A binder for this glyoxalase from Cytophagales faces mixed chemistry: helices and loops where greasy side chains sit among charged ones and exposed backbone. It has to cover the greasy parts without leaving buried polar groups unpaired. Every structure and binding effect here is computed, not measured.

Target: MNQKDKWLLALRPEISTSPALNLAEEFQNSVLRPILKFQHERISALFQAHIQKRKVNLSGISLEARKDYVEAAFHKDLALRHQLIGLALALMTEKEWLAFSSDKELARRLNNLLVQRIQSTLP

Starting nanobody: EVQLVESGGGQVETGGSLRLSCQASGSNFDNFRAAWFRQRPGKEREFVATIGAFTDTTTYGSSVKGRFTISRDNAKSTVYLQMNSLKPEDTAVYYCYALNTGGPSWGQGTQVTVSS

Backbone model:
């Protein structure tokens, strides 16, 4: 394991100790969740910048409507989506990136976690 | 399919040491979580140690923390359990566990007996 990968692993918060039911769940819990927790403030900041640029006012609508906006924005705004995905990819080790890039299920899990994390920041 | 073969079990005196090995064979050995479980006489199988598939993060059961060390040699597809300061209550059948893309696999177990 190279020195960069050692630093990347050292940055992460503590993770679950329970055995996963499958390898995709293992990746989600041991790689994706810790990386996104570490990146939480920047993920939130990127979404707030997106709202400001598009002049969207979310304060006058229900929580459910705000959550729906997040999901739609993530799906339709390619610039926002790629910026958010990039935050996670940049912090993967070589082994993790090779696993991620070879399995579409892991990409789907990352997308879901990003949407859920942004939704959790809503008032 | 993944086949797991444990070795290194045996009899040792209290305070002694043993090193268990688990040789994994079969396809798709790039990424796997490994673990050791044990079954003491008259007890349910219990967690001993695990090493993560992607991060090599290790976690231990409270009764073995500080005495046992799990490690892995990916080049040899082998998982180890170094057991130090052994106690009679460590007497058990020790099972290797691995989780990869094909799902979970278990070894047949190796007996460890710690005498007074």
């Amino acid at each position: 394991m190279n020195q960069k990968d050692k630093w990347l692993l050292a940055l992460r918060p503590e993770i679950s100790t329970s055995p996963a039911l499958n390898l995709a769940e293992e990746f989600q819990n041991s790689v994706l969740r810790p990386i996104l927790k570490f990146q939480h403030e920047r993920i939130s900041a990127l979404f707030q910048a997106h709202i400001q640029k598009r002049k969207v006012n979310l304060s006058g609508i229900s929580l459910e409507a705000r959550k729906d906006y997040v999901e739609a924005a993530f799906h339709k705004d390619l610039a926002l989506r790629h910026q958010l995905i990039g935050l996670a990819l940049a912090l993967m080790t070589e082994k993790e990136w090779l696993a991620f890039s070879s399995d579409k299920e892991l990409a789907r899990r990352l997308n879901n976690l990003l949407v859920q994390r942004i939704q959790s920041t809503l008032p | 399919e993944v086949q797991l073969v444990e070795s290194g079990g045996g009899q040792v005196e209290t305070g002694g040491s043993l090193r268990l090995s688990c040789q994994a064979s079969g396809s798709n050995f790039d990424n796997f979580r490994a673990a050791w479980f044990r079954q003491r006489p008259g007890k349910e199988r219990e967690f001993v140690a695990t090493i993560g598939a992607f991060t090599d993060t290790t976690t231990y059961g409270s009764s073995v923390k500080g005495r046992f060390t799990i490690s892995r040699d990916n080049a040899k597809s082998t998982v180890y359990l170094q057991m130090n300061s052994l106690k009679p209550e460590d007497t058990a059948v020790y099972y290797c566990y691995a989780l990869n893309t094909g799902g979970p696999s278990w070894g047949q177990g190796t007996q460890v007996t710690v005498s007074s």

Numbering runs sequentially along each chain, and mutations are always in the binder. The starting design, our first running best, has no dependable predicted pose.

## Trial 1: CDR1 and CDR2

Asp30→Ser + Arg33→His in CDR1 come with Phe54→Leu + Thr57→Ser in CDR2, with no known contacts to go on. The predicted interface is worse than the running best's. The pose stays unresolved, so contacts cannot explain why, and the set is dropped.

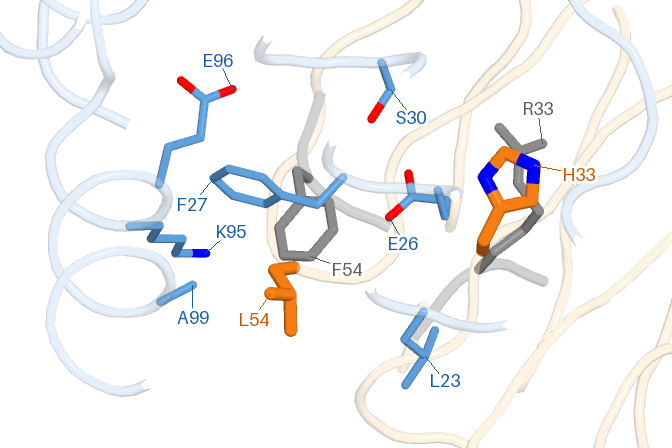
Phe54→Leu and Arg33→His with target Leu23, Glu26, Phe27 and Lys95, showing old side chains in gray, new ones in orange and target residues in blue. Dashes in these pictures mark polar contacts in a single prediction; the discussion ignores those that don't recur across predictions.

## Trial 2: position 100

Asn100→Thr changes a CDR3 residue with no established contacts. Once it is made, the modelled interaction strengthens, and it is kept. A pose emerges in which Thr100 grazes target Leu23. That seems too little to explain the gain, so the branched side chain may also steady the loop.

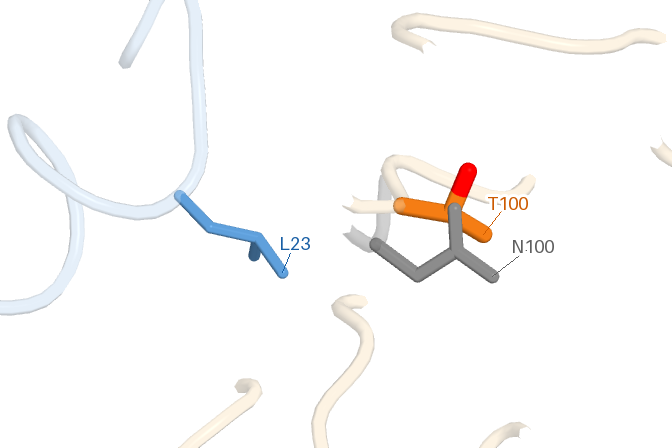
Asn100→Thr with target Leu23.

## Trial 3: CDR2 and CDR3

Next is Gly52→Phe + Ala53→Tyr + Phe54→Ile + Leu99→Val. In CDR2, Gly52 brushes target Glu26, Ala53 makes backbone hydrogen bonds with target Glu26 and Lys95, and Phe54 lies against target Glu26, Phe27, Val31 and Ala99. Leu99, in CDR3, meets target Asn22.

Introduce these and you get a steep decline in predicted binding, so they are discarded. No reliable pose remains. Two new rings may crowd the loop, but no single mutation can be blamed.

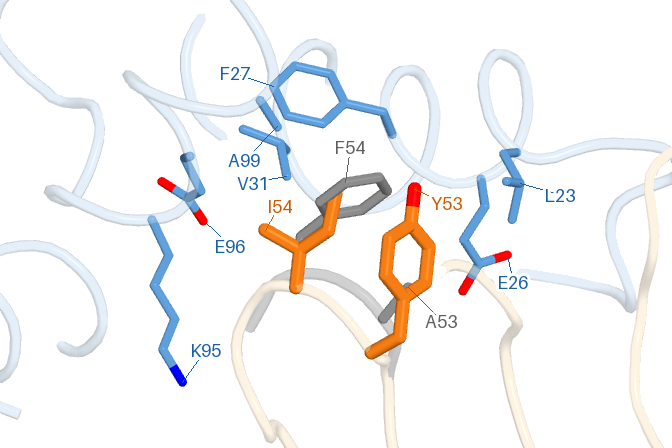
Phe54→Ile and Ala53→Tyr with target Glu26, Phe27, Val31 and Lys95.

## Trial 4: position 52

Gly52→Leu adds a side chain where the binder only skims target Glu26. Computed affinity turns out higher, and the mutation carries forward. Leu52 rests on target Thr17, binder Arg33 gains hydrogen bonds to the backbone of target Thr17 and Ser18, and binder Thr55 reaches target Ser30. Leucine probably fills a gap and seats its neighbors.

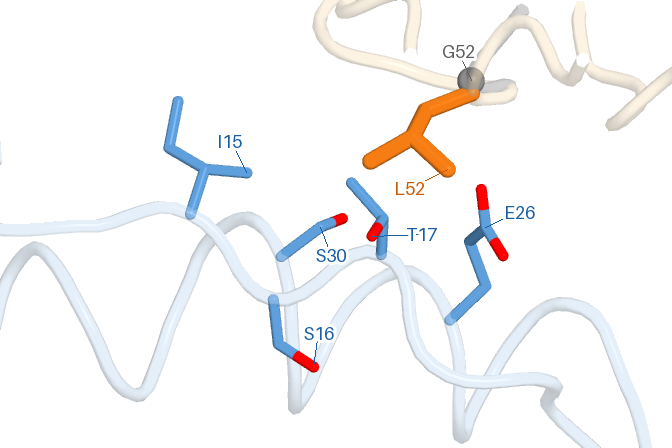
Gly52→Leu with target Thr17, Glu26 and Ser30.

## Trial 5: position 54

Phe54→Asn replaces the ring nestled among target Leu23, Glu26, Phe27 and Ala99. It is predicted to strongly disfavor complex formation and is dropped. The pose becomes uncertain, probably because a small polar amide cannot cover this largely hydrophobic patch.

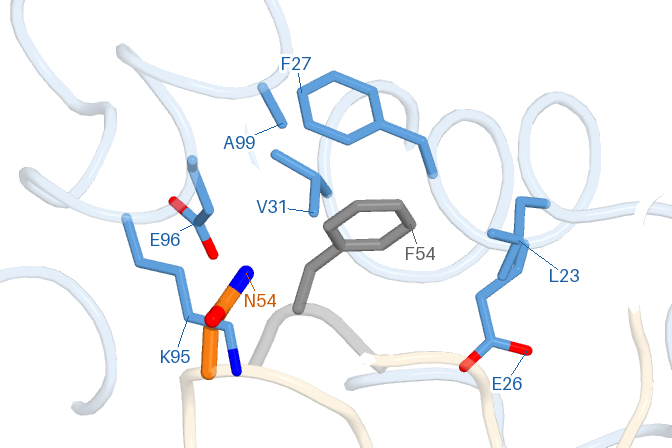
Phe54→Asn, laid onto the earlier design's pose, with target Leu23, Glu26, Phe27 and Ala99.

## Trial 6: positions 33 and 100

In Arg33→Tyr + Thr100→Ser, the outgoing arginine forms a salt bridge with target Glu26 and hydrogen-bonds to the backbone of target Thr17 and Ser18. The threonine just touches target Leu23.

The modelled interface is far worse, with no trustworthy pose, and the running best stands. Tyrosine lacks arginine's charge and multiple donors, a plausible cause, though Ser100 may contribute.

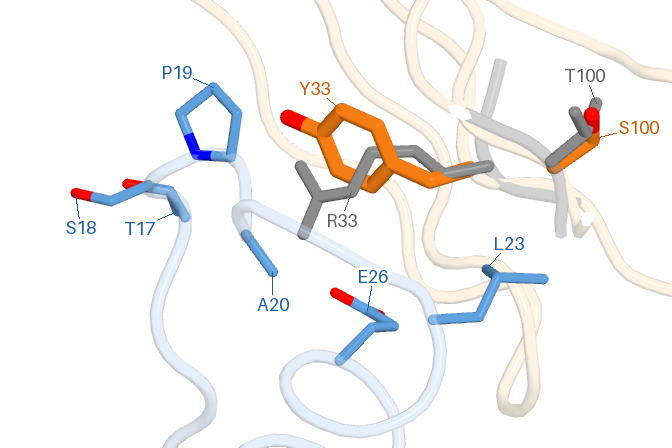
Arg33→Tyr and Thr100→Ser with target Thr17, Ser18, Leu23 and Glu26.

## Trial 7: all three loops

Asp30→Lys + Thr58→Leu + Gly102→Ser + Pro104→Lys mostly changes residues with no lasting target contact. The exception is Asp30, which has a backbone hydrogen bond with target Lys95.

With these in place, the predicted interaction strengthens, and all four are kept. Only Lys104, in CDR3, makes steady contact, presumably laying its hydrocarbon stem on target Leu21. Position 30 loses its bond, and packing is lost between binder Ala53 and target Glu26, and between binder Thr59 and target Thr17. The contacts don't clearly explain the gain, and no one mutation earns the credit.

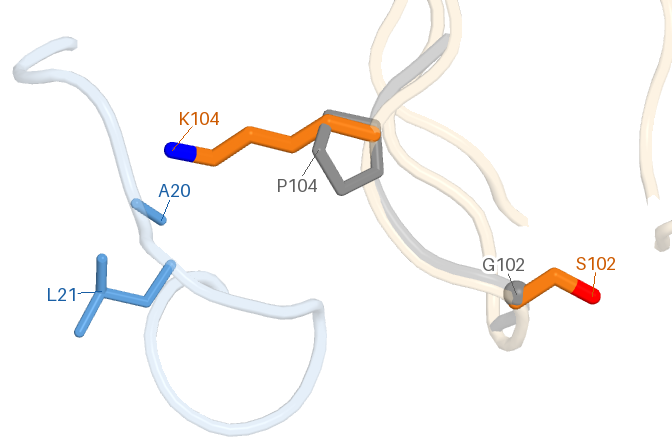
Pro104→Lys and Gly102→Ser with target Ala20 and Leu21.

## Trial 8: position 99

Leu99→Ile reshapes the side chain lying against target Ala20, Asn22 and Leu23. Make this swap and you get essentially no shift in computed binding, so leucine stays. Ile99 loses Ala20 but holds the other two, suggesting that an equally large aliphatic group will do.

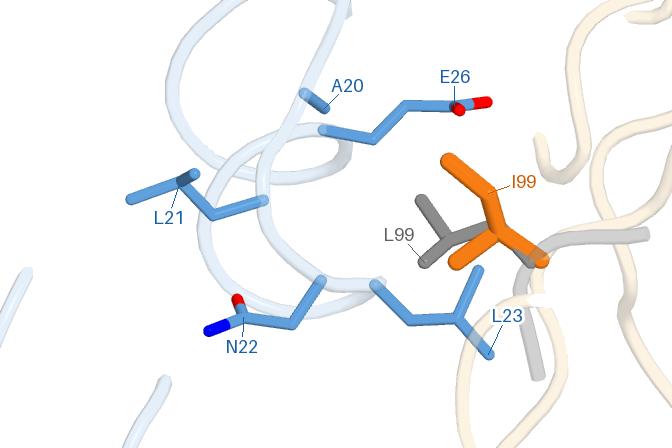
Leu99→Ile with target Ala20, Asn22 and Leu23.

## Trial 9: CDR2 and position 99

Ala53→Ser + Phe54→Tyr + Asp56→Ile + Leu99→Ala alters four contact residues. Ala53's backbone bonds to target Glu26 and Lys95, Phe54 covers the patch around target Phe27, Asp56 forms a salt bridge with target Lys95, and Leu99 meets target Ala20, Asn22 and Leu23.

Predicted affinity turns out much lower, and the set is rejected. With no credible pose, the lost charge pair, the added hydroxyls and the shrunken side chain at 99 all remain suspects.

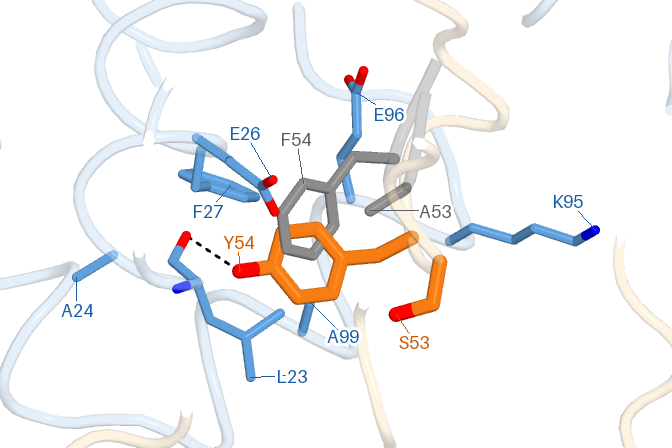
Phe54→Tyr and Ala53→Ser with target Leu23, Glu26, Phe27 and Lys95.

## Trial 10: positions 33, 52, 54 and 99

Arg33→Ser + Leu52→Gln + Phe54→Tyr + Leu99→Asn replaces the arginine paired with target Glu26, and the hydrophobes on target Thr17, Phe27 and Asn22, respectively. It is expected to heavily disfavor the complex and is not kept. The pose is lost, plausibly because a salt bridge and greasy packing are given up together.

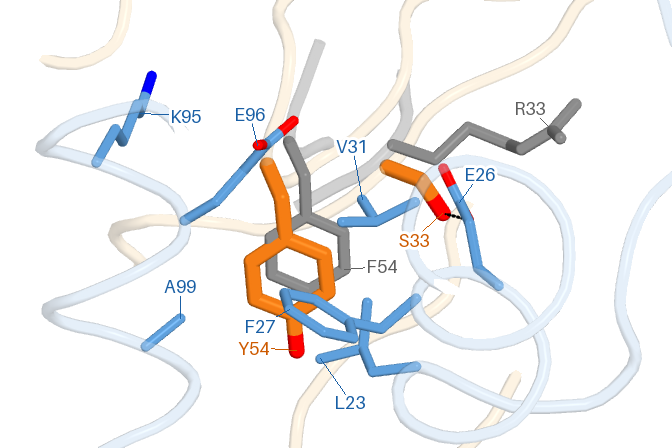
Phe54→Tyr and Arg33→Ser with target Leu23, Glu26, Phe27 and Val31.

## Trial 11: positions 55 and 99

In Thr55→Val + Leu99→Met, the threonine starts against target Leu9, Ile15 and Ser30, and the leucine against target Ala20, Asn22 and Leu23. The computed interface is worse, so both are dropped.

Val55 only skims target Leu9, Arg12, Ser30, Val31 and Glu96, Met99 loses Ala20, and binder Asp56 loses its salt bridge to target Lys95. Threonine's hydroxyl may help position CDR2, but methionine's share is unknown.

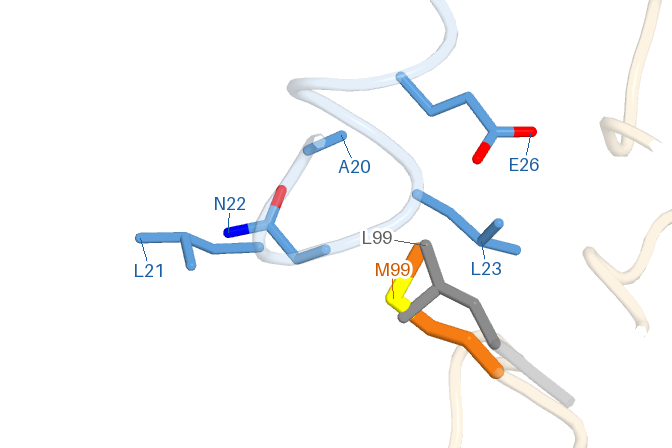
Leu99→Met with target Ala20, Asn22 and Leu23.

## Trial 12: positions 34 and 59

Ala34→Gly + Thr59→Glu changes a CDR1 residue with no steady contact and a CDR2 residue that grazes target Thr17. Once both are made, the modelled interaction is stronger, and they carry forward.

Glu59 hydrogen-bonds to Thr17 and sits against it, while binder Thr57 now meets target Ile15. The longer reach of a good acceptor may explain this, though Gly34, still out of contact, could help indirectly.

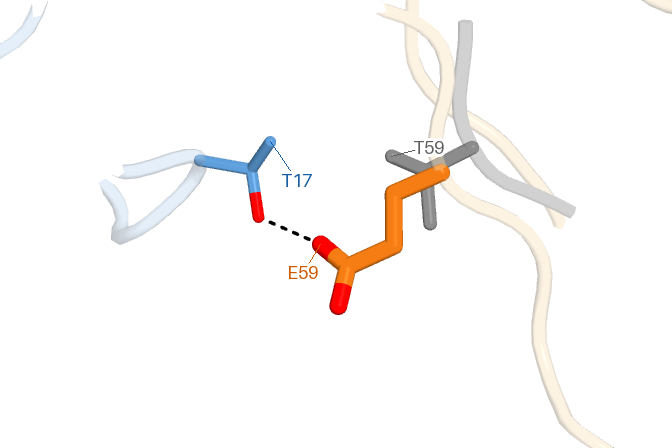
Thr59→Glu with target Thr17.

## Trial 13: positions 32, 55, 99 and 100

Phe32→Val + Thr55→Gln + Leu99→Val + Thr100→Ser changes three residues touching target Leu23 (Phe32 and Thr100 only lightly), plus Thr55 beside target Leu9, Ile15 and Ser30. Introduce them and predicted binding falls sharply, so the running best stays. No clear pose survives. Packing around Leu23 may thin out, or glutamine may be too long for its spot.

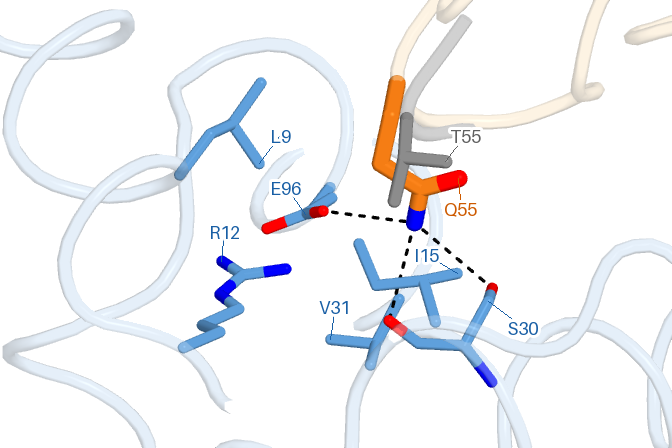
Thr55→Gln with target Leu9, Ile15 and Ser30.

## Trial 14: position 99

Leu99→Val, on its own, shortens the side chain against target Ala20, Asn22 and Leu23. Computed affinity turns out far lower, and leucine stays. Val99 keeps Asn22 and Leu23, while binder Thr57 loses target Ile15. Isoleucine also gave up Ala20 and is also β-branched, so valine's smaller volume is the likelier problem, though the contacts hardly explain so large a drop.

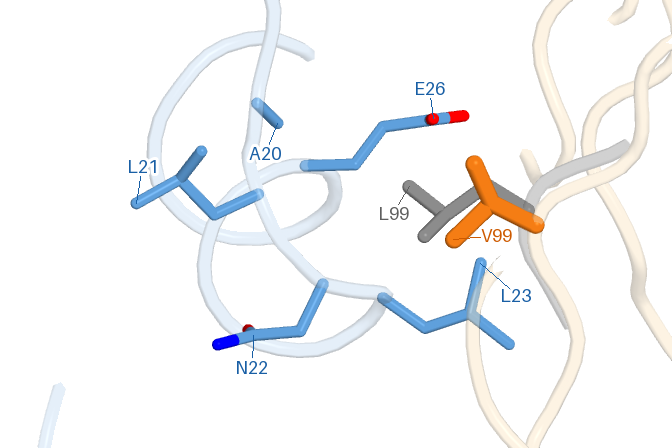
Leu99→Val with target Ala20, Asn22 and Leu23.

## Trial 15: position 32

Phe32→Tyr adds a hydroxyl to a CDR1 ring that brushes target Leu23. It is predicted to leave complex formation about unaffected and is not adopted. Tyr32 makes the same light contact, so the hydroxyl apparently neither helps nor clashes.

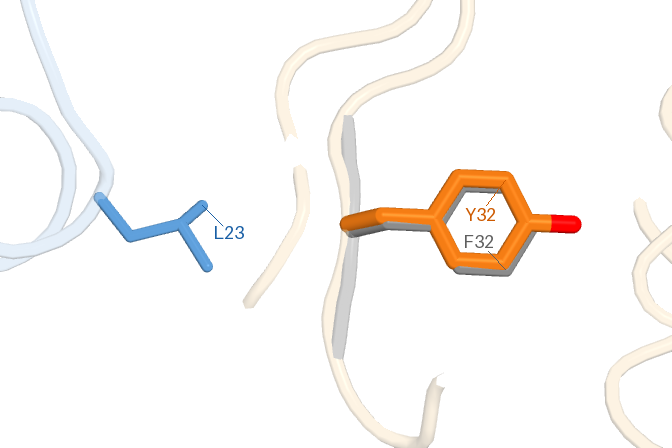
Phe32→Tyr with target Leu23.

## Trial 16: position 52

Leu52→Trp enlarges the residue against target Thr17 and Glu26. The modelled interface is worse, and leucine stays. Trp52 meets target Ser30 instead, binder Arg33 loses both hydrogen bonds to the target backbone, and binder Thr55 loses target Ile15. The indole probably overfills a space that glycine left empty.

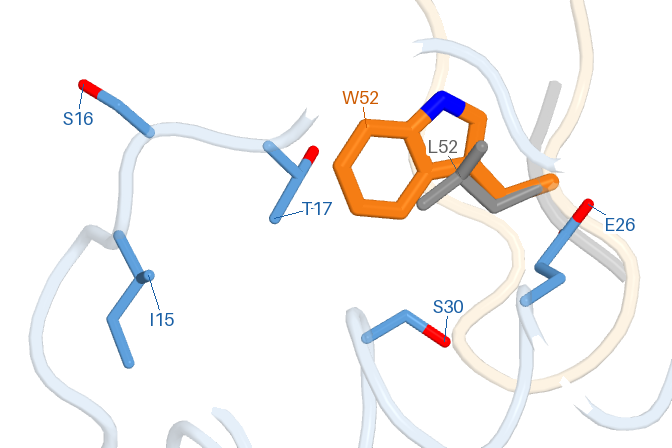
Leu52→Trp with target Thr17, Glu26 and Ser30.

## What this target wants

The overall best comes from trial 12 and carries Asp30→Lys + Ala34→Gly + Gly52→Leu + Thr58→Leu + Thr59→Glu + Asn100→Thr + Gly102→Ser + Pro104→Lys. It is predicted to bind far better than the start, with a well-defined interface.

Final nanobody: EVQLVESGGGQVETGGSLRLSCQASGSNFKNFRGAWFRQRPGKEREFVATILAFTDTLEYGSSVKGRFTISRDNAKSTVYLQMNSLKPEDTAVYYCYALTTSGKSWGQGTQVTVSS

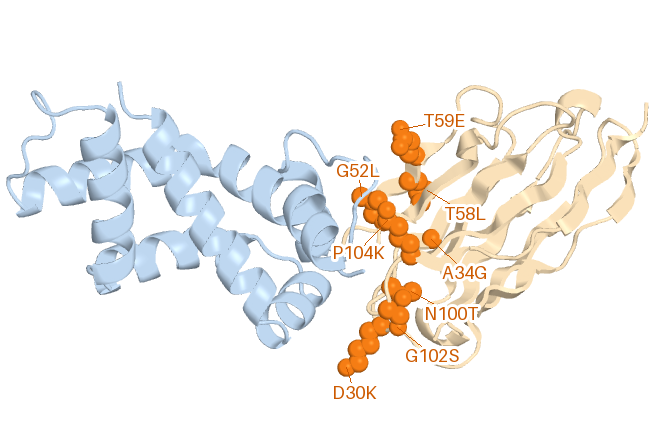
The whole final complex, with the target pale blue, the binder pale orange and side chains that differ from the start as orange spheres.

The predictions favor a hydrophobic core: Phe54 on target Leu23, Phe27 and Ala99, a mid-sized leucine at 52 on target Thr17, and leucine or isoleucine at 99 against target Asn22 and Leu23. Threonine is preferred to asparagine at 100, and position 32 accepts phenylalanine or tyrosine.

Around that core they favor matched polar partners, although these were never changed singly: Arg33 for target Glu26 and the Thr17–Ser18 backbone, Asp56 for target Lys95, and Glu59 for target Thr17. Ala53's backbone bonds, Thr55 and Thr57 on target Ile15, and Lys104 on target Leu21 complete the interface. Framework Arg72 sits near target Lys95, a like-charge pairing left untested.

The clearest things to avoid, by these predictions, are a small polar residue at 54, valine at 99, and either glycine or tryptophan at 52.